How do you grip a surface that mixes greasy side chains, charged groups and exposed backbone? That is the problem posed by this patch of helices and loops on a DUF1398 domain-containing protein from Bacillaceae. A binder has to cover the hydrophobic parts without leaving buried polar groups unpaired.

Our binder is an antibody Fv, numbered sequentially along each chain. All structures and binding changes here are computed predictions, not experimental observations.

Target: MFMSNQPTVKALHEIIERRSTGKTSFAEFLEELAAIGIIQYDIDVATGQATYKGGGSELKTEPQVNFVISNQFNRNKALETIANITLPFLDFLKEIANAGIITYTVNITEKKAIYMGVNGDQIVEPLKI

Starting design: VH: QVQLQESGPGLVKPSETLSLTCTVSGFSINDGGWHWVRQAPGKGLEWLGVIYKGGLTKYNTPFTSRLTISVDTSKNQFSLKLSSVTAADTAVYYCARNDGQYIDHWGQGTLVTVSS VL: EIVLTQSPDFQSVTPKEKVTITCRASQSVWGFLHWYQQKPDQSPKLLIKHASELESGIPSRFSGSGSGTDFTLTINSLEAEDAATYYCQQFGTTPLTFGQGTKLEIK

Structure prediction before any mutation:
Amino acid sequence: MFMSNQPTVKALHEIIERRSTGKTSFAEFLEELAAIGIIQYDIDVATGQATYKGGGSELKTEPQVNFVISNQFNRNKALETIANITLPFLDFLKEIANAGIITYTVNITEKKAIYMGVNGDQIVEPLKI
Amino acid sequence: QVQLQESGPGLVKPSETLSLTCTVSGFSINDGGWHWVRQAPGKGLEWLGVIYKGGLTKYNTPFTSRLTISVDTSKNQFSLKLSSVTAADTAVYYCARNDGQYIDHWGQGTLVTVSS
Amino acid sequence: EIVLTQSPDFQSVTPKEKVTITCRASQSVWGFLHWYQQKPDQSPKLLIKHASELESGIPSRFSGSGSGTDFTLTINSLEAEDAATYYCQQFGTTPLTFGQGTKLEIK
């Protein structure tokens, strides 16, 4: 069986559904995404919307929240919040929004999280898997 | 191997401050979230709040004006102060930890009675 | 605040029976719904995390299912030691909340 560089939309929806219903761990979720050619996904911090990217295709989830992003990037506050990755997910998003983070990327291939600030600066952290 | 042990007075007078300490062993207080949960006699579990590294706290809404959770990293302890107590604050108080996205360890609980 | 409503509040059950406890969330908690068992005079004990993942050391007669807002804890062949109060708990956002509890007693 040969898979194209583009993920099938159906398979991606099923992987997201299994994750969102608690049938897979975070590590299993990333493995399933990688198996269909997804190399990364981005989280919009203001909304919680995820964008899954593989090949030339994208799939976006529905927004869940509407947080205000601070207009000033605060590296120290962002680092302190990222060190507390075990916060409830929506609390984590709200805290990094308050630090001026606009998106973060889960790079599945490189096993890194990349946090982008309003000023264009980045924070790069290894994934905890 | 992680163990949590509550300590403090079992009897507190109305209008005074309830003060409890949780001593943590087998895990660093600098990692994870450190929770207080209580249970009134014959009632369900009520989450009070949590503290994370750097002093980041989240409190349940009814307690925001009366509750303080703090950490003493040198003693590997965290504590609860609940001011202006009434009989309604009589409960078993548990300390607890999360290291994943769920509470994975609980202390044994300590009964605090609010009575004159 | 996410309200978790359990059903039933109380059930008297015969050993070997299948028991089903439900938990309904007032809004989606995604995969952050967990089940705890509490026996008299004991601390809560984690049974199931992320709706369906059995915690290490928990007997296989316990299982969990559900998604979004509707979740179920199942005990497939009740044993006497399963007499306890069961709570669902969400970890999606603070304030963290518990269901009101379901008390199981042995007939």

Each variant makes one swap in the baseline, the best design so far.

## Light-chain p.Glu53Thr

Q: What happens to binding with p.Glu53Thr?

A: It is predicted to go up. Glutamate has no steady partner at this CDR-L2 position, while threonine hydrogen-bonds to the backbone of target Thr21. A short, neutral hydroxyl side chain seems to suit the spot. This variant becomes the baseline.

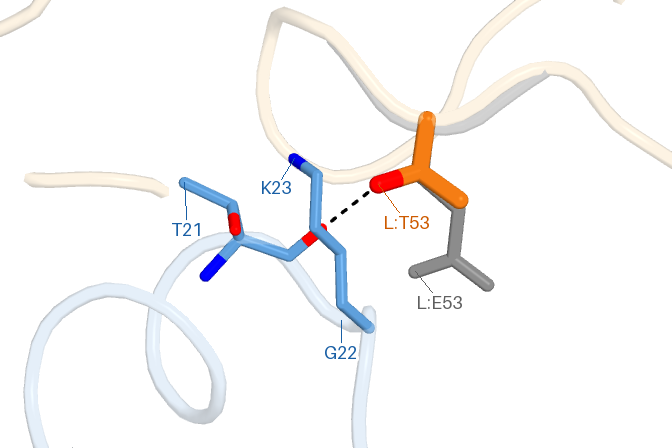
Light-chain p.Glu53Thr, with the old side chain in gray, the new in orange, and target Thr21, Gly22 and Lys23 in blue. Dashes in these pictures mark polar contacts in a single prediction; the description keeps to bonds found in a majority of the models.

## Light-chain p.His50Ser

Q: Does p.His50Ser do anything to binding?

A: Yes, it weakens predicted binding. This CDR-L2 histidine hydrogen-bonds to the backbone of target Ser20 and rests against Thr21 and Gly22. Serine makes only a backbone-to-backbone bond with Gly22, and new bonds nearby apparently cannot replace the ring.

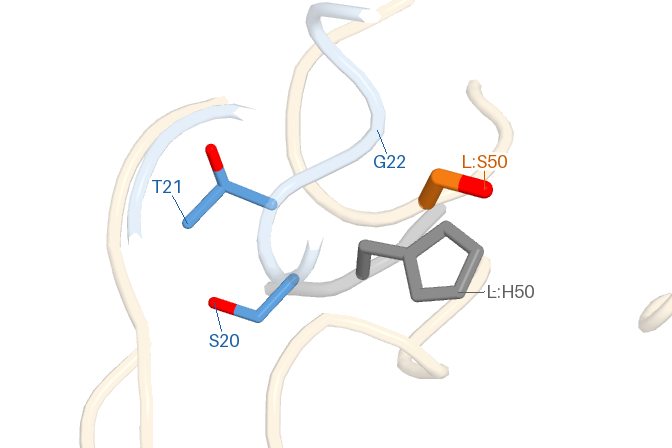
Light-chain p.His50Ser beside target Ser20, Thr21 and Gly22.

## Heavy-chain p.Tyr52Ser

Q: Does p.Tyr52Ser make this a weaker binder?

A: Yes, the model predicts so. This CDR-H2 tyrosine covers target Asn84, Thr86 and Leu87 and hydrogen-bonds to the Thr86 backbone. Serine bonds to Asn84 but gives up both Thr86 contacts, probably because it is too short.

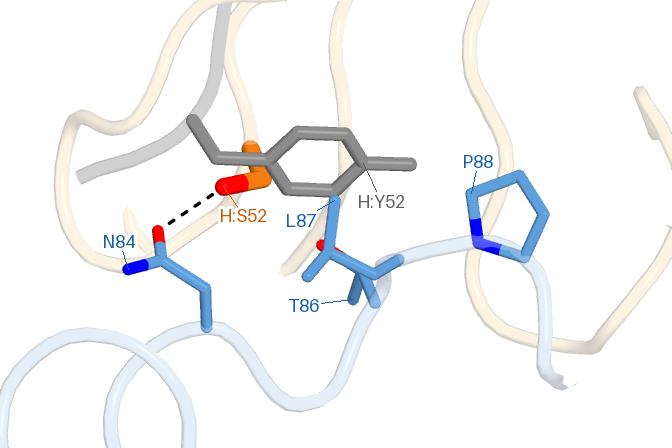
Heavy-chain p.Tyr52Ser beside target Asn84, Thr86 and Leu87.

## Light-chain p.Trp30Phe

Q: Would you expect p.Trp30Phe to destabilize the complex?

A: No, the modelled complex is more stable. Both rings lie against target Gln64 and Leu90 from CDR-L1, though phenylalanine loses the hydrogen bond to Gln64. The smaller ring may let the interface settle, since heavy-chain Gln101 gains packing against target Phe89, and light-chain His50 against target Ser20. This swap joins the baseline.

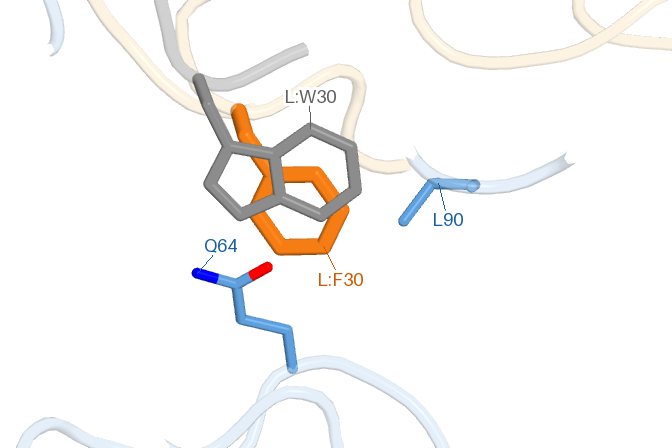
Light-chain p.Trp30Phe beside target Gln64 and Leu90.

## Light-chain p.His50Lys

Q: Does binding go down after p.His50Lys?

A: Yes, predicted binding falls sharply. Lysine still touches target Gly22, but loses histidine's contacts with Ser20 and Thr21 and puts a positive charge near target Arg19. Repulsion may explain why it fares worse than serine.

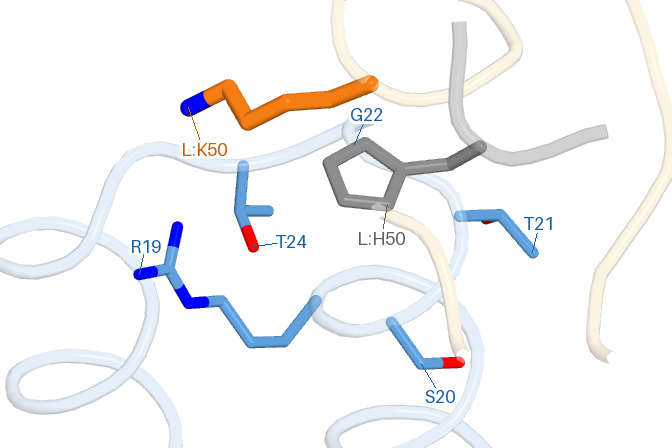
Light-chain p.His50Lys beside target Arg19, Ser20, Thr21 and Gly22.

## Heavy-chain p.Tyr52Ile

Q: Which binds more strongly, p.Tyr52Ile or the baseline?

A: The baseline, by a wide predicted margin. Isoleucine stays against target Asn84 and Leu87 but loses both the packing and the hydrogen bond at Thr86. Being hydrophobic is apparently not enough here.

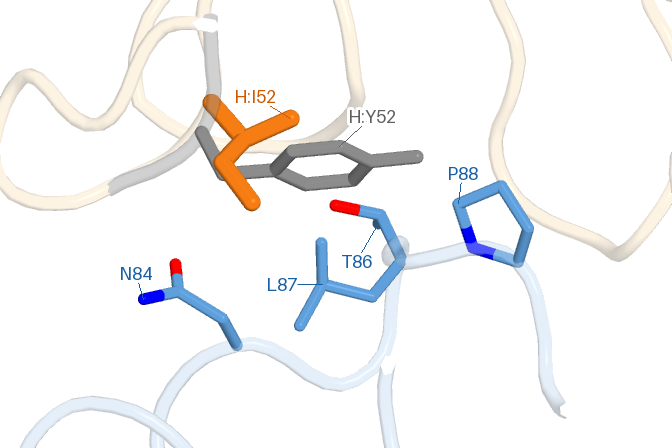
Heavy-chain p.Tyr52Ile beside target Asn84, Thr86 and Leu87.

## Heavy-chain p.Gly33Thr

Q: What happens to binding with p.Gly33Thr?

A: It is predicted to drop steeply. This CDR-H1 glycine only grazes target Thr86, whereas threonine presses against it and adds a hydrogen bond. However, heavy-chain Tyr52 and Asn98 both lose their bonds to the Thr86 backbone, suggesting that the added bulk disrupts a better arrangement.

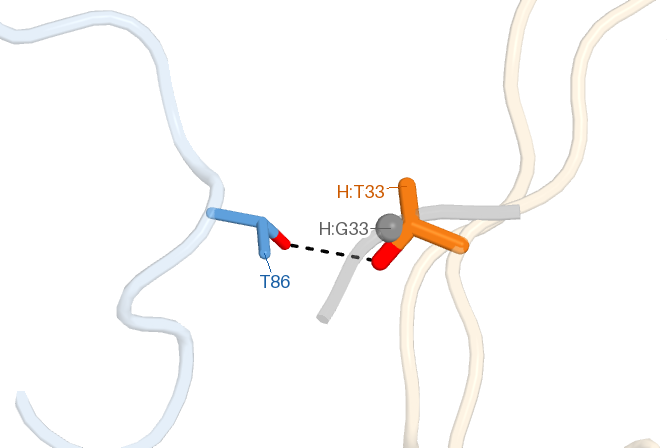
Heavy-chain p.Gly33Thr beside target Thr86.

## Light-chain p.Thr93Ser

Q: Does p.Thr93Ser affect binding at all?

A: Not really, it is predicted to be neutral. Threonine in CDR-L3 hydrogen-bonds to target Asp91, while serine only brushes Pro88, Leu90 and Asp91. That bond looks dispensable, perhaps because light-chain Thr94 also holds target Asp91. The baseline keeps threonine.

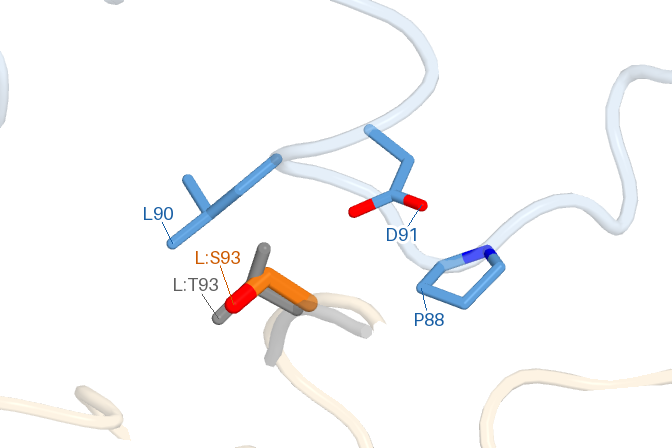
Light-chain p.Thr93Ser beside target Pro88, Leu90 and Asp91.

## Light-chain p.Phe91Ile

Q: Does p.Phe91Ile weaken the binder?

A: Yes, its computed binding is weaker. This CDR-L3 phenylalanine sits against target Pro88, which isoleucine scarcely reaches. Heavy-chain Tyr52 also loses hold of target Thr86. Aromatic faces pair well with proline rings, so the flat shape probably matters.

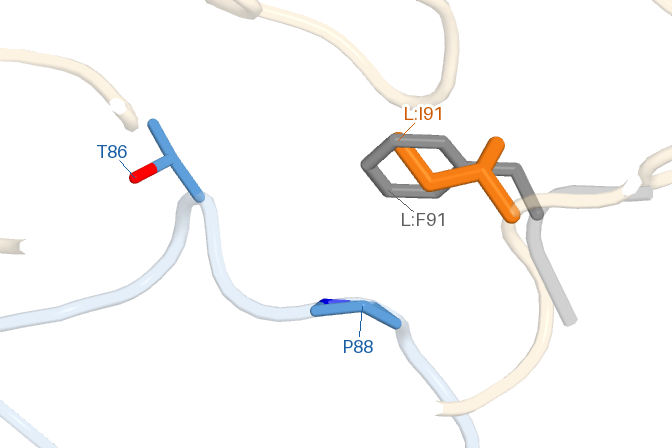
Light-chain p.Phe91Ile beside target Thr86 and Pro88.

## Light-chain p.Gly92Val

Q: Would you expect p.Gly92Val to destabilize the complex?

A: Yes, the modelled complex is less stable. Valine keeps glycine's backbone bond to target Leu90, adds another to Phe89 and leans on Leu90. Yet heavy-chain Gln101 loses its packing against target Pro88 and Phe89, so the local gains may come at a neighbor's expense.

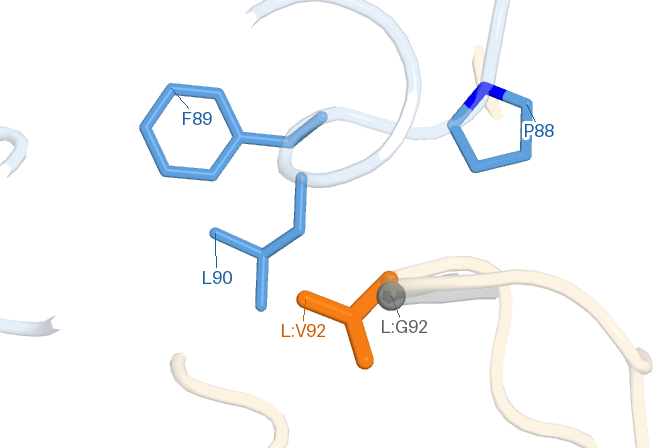
Light-chain p.Gly92Val beside target Pro88, Phe89 and Leu90.

## Light-chain p.Phe91Trp

Q: Does binding go down after p.Phe91Trp?

A: Yes, the predicted loss is large. Tryptophan preserves the contact with target Pro88 and adds a hydrogen bond to the Thr86 backbone, but heavy-chain Tyr52 and Asn98 lose theirs. The larger ring seems to displace those partners.

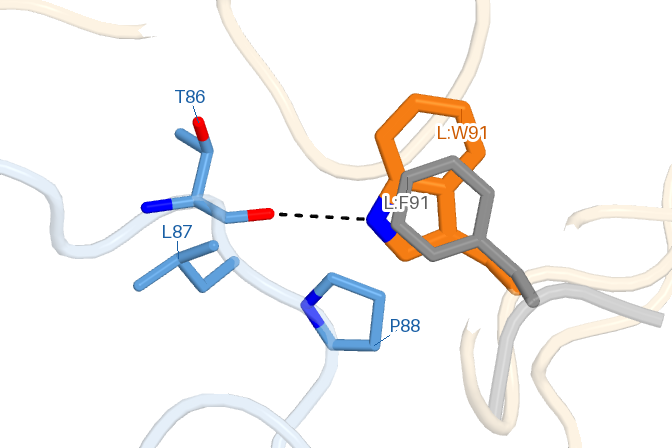
Light-chain p.Phe91Trp beside target Thr86, Leu87 and Pro88.

## Light-chain p.Thr53Asp

Q: Which binds more strongly, p.Thr53Asp or the baseline?

A: The baseline is predicted to be far stronger. Aspartate loses threonine's bond to the target Thr21 backbone and only skims Thr21 and Gly22. A carboxylate cannot donate a hydrogen bond and is costly to remove from water, either of which could contribute.

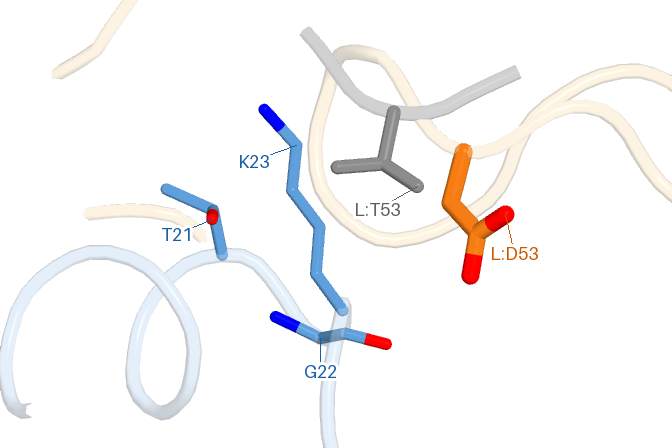
Light-chain p.Thr53Asp beside target Thr21, Gly22 and Lys23.

## Heavy-chain p.Tyr52Pro

Q: What happens to binding with p.Tyr52Pro?

A: It falls a long way in the model. Proline retains contact with target Asn84 and Leu87 but, like serine and isoleucine, misses Thr86. Neighboring backbone bonds rearrange too, suggesting that its rigid ring reshapes CDR-H2.

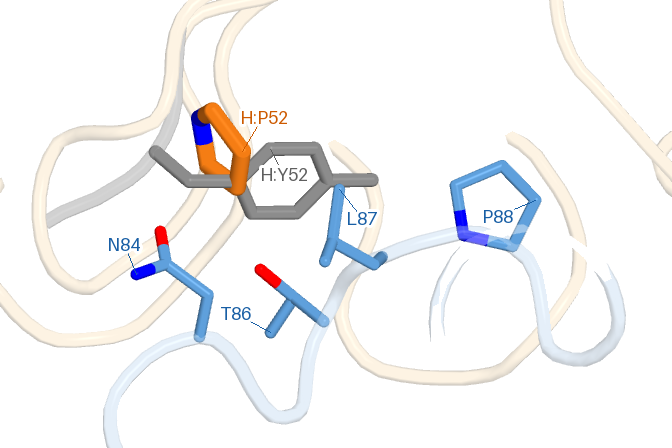
Heavy-chain p.Tyr52Pro beside target Asn84, Thr86 and Leu87.

## Heavy-chain p.Tyr52Leu

Q: Does p.Tyr52Leu do anything to binding?

A: Not really, predicted binding stays about level. Leucine gives up tyrosine's hydrogen bond and its contact with target Asn84, which heavy-chain Leu56 picks up. It still covers target Leu87 and, unlike serine, isoleucine and proline, Thr86. Packing against Thr86 therefore seems more important than the hydrogen bond. The baseline keeps tyrosine.

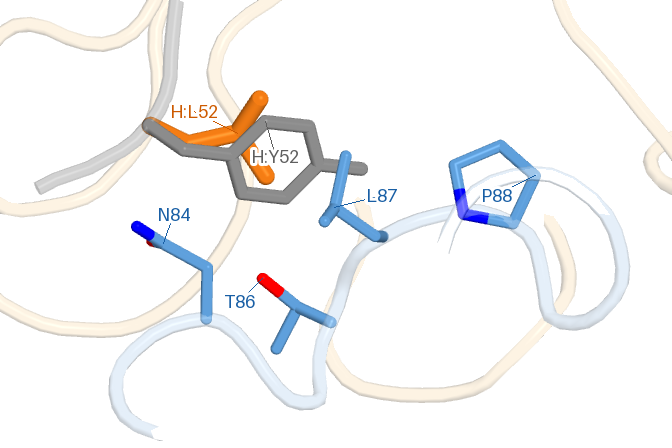
Heavy-chain p.Tyr52Leu beside target Asn84, Thr86 and Leu87.

## Heavy-chain p.Leu56Gly

Q: Does p.Leu56Gly make this a weaker binder?

A: Yes, it is predicted to be weaker. Leucine rests against target Leu87, while glycine makes no lasting contact. Heavy-chain Tyr52 and Lys53 also lose hydrogen bonds to the target, so leucine may both cover a greasy patch and steady CDR-H2.

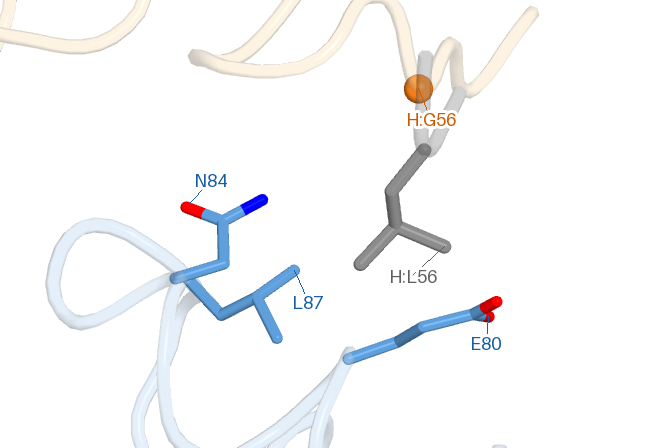
Heavy-chain p.Leu56Gly beside target Glu80, Asn84 and Leu87.

## Heavy-chain p.Asp99Ser

Q: Would you expect p.Asp99Ser to destabilize the complex?

A: No, computed stability is about the same. Both side chains at this CDR-H3 position merely graze target Thr86, so there is probably little to gain or lose. The baseline keeps aspartate.

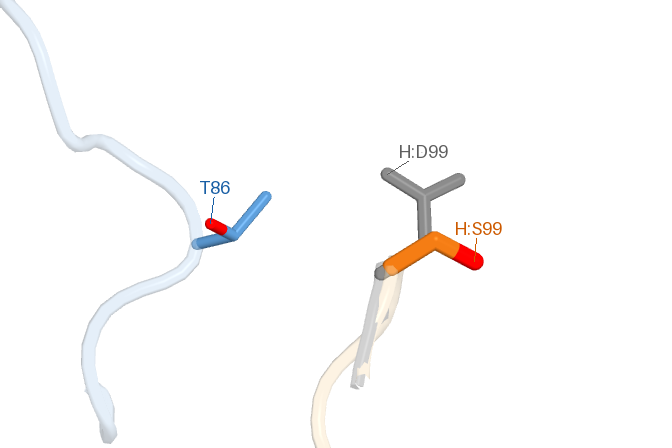
Heavy-chain p.Asp99Ser beside target Thr86.

## Light-chain p.Thr53Glu

Q: Does binding go down after p.Thr53Glu?

A: Yes, predicted binding is far weaker. Restoring the starting glutamate removes the bond to the target Thr21 backbone and leaves only glancing contact with Thr21 and Gly22. As with aspartate, heavy-chain Gln101 loses its packing against target Pro88 and Phe89. Acids of either length seem poorly suited here.

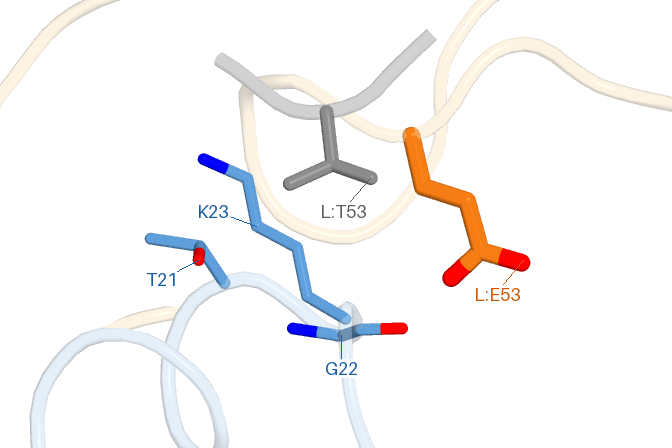
Light-chain p.Thr53Glu beside target Thr21, Gly22 and Lys23.

## What this target wants

The best design carries light-chain p.Glu53Thr + p.Trp30Phe and is predicted to bind far better than the start, with a confidently modelled interface.

Final design: VH: QVQLQESGPGLVKPSETLSLTCTVSGFSINDGGWHWVRQAPGKGLEWLGVIYKGGLTKYNTPFTSRLTISVDTSKNQFSLKLSSVTAADTAVYYCARNDGQYIDHWGQGTLVTVSS VL: EIVLTQSPDFQSVTPKEKVTITCRASQSVFGFLHWYQQKPDQSPKLLIKHASTLESGIPSRFSGSGSGTDFTLTINSLEAEDAATYYCQQFGTTPLTFGQGTKLEIK

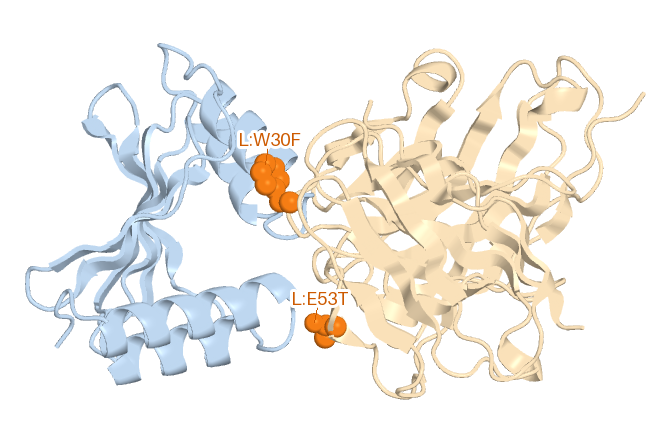
The final complex, with the target in pale blue, the binder in pale orange and the swapped side chains as orange spheres.

Around target Thr86, Leu87 and Pro88, the predictions favor closely fitted packing: tyrosine or leucine at heavy-chain 52, leucine at heavy-chain 56 and phenylalanine at light-chain 91. Against target Gln64 and Leu90, they prefer phenylalanine to tryptophan at light-chain 30. Heavy-chain Asn98 and Gln101 and light-chain Thr94 supply hydrogen bonds, though no swap tests them directly.

Along target Ser20 to Gly22, the predictions favor side chains that bond to the backbone: histidine at light-chain 50 and threonine at light-chain 53. Elsewhere, light-chain 93 and heavy-chain 99 tolerate serine.

They disfavor acids at light-chain 53, lysine near target Arg19, and replacements at heavy-chain 52 that miss target Thr86. They also favor keeping glycine at heavy-chain 33 and light-chain 92 and avoiding tryptophan at light-chain 91. At all three positions, the bulkier residue gains contacts of its own while its neighbors lose theirs.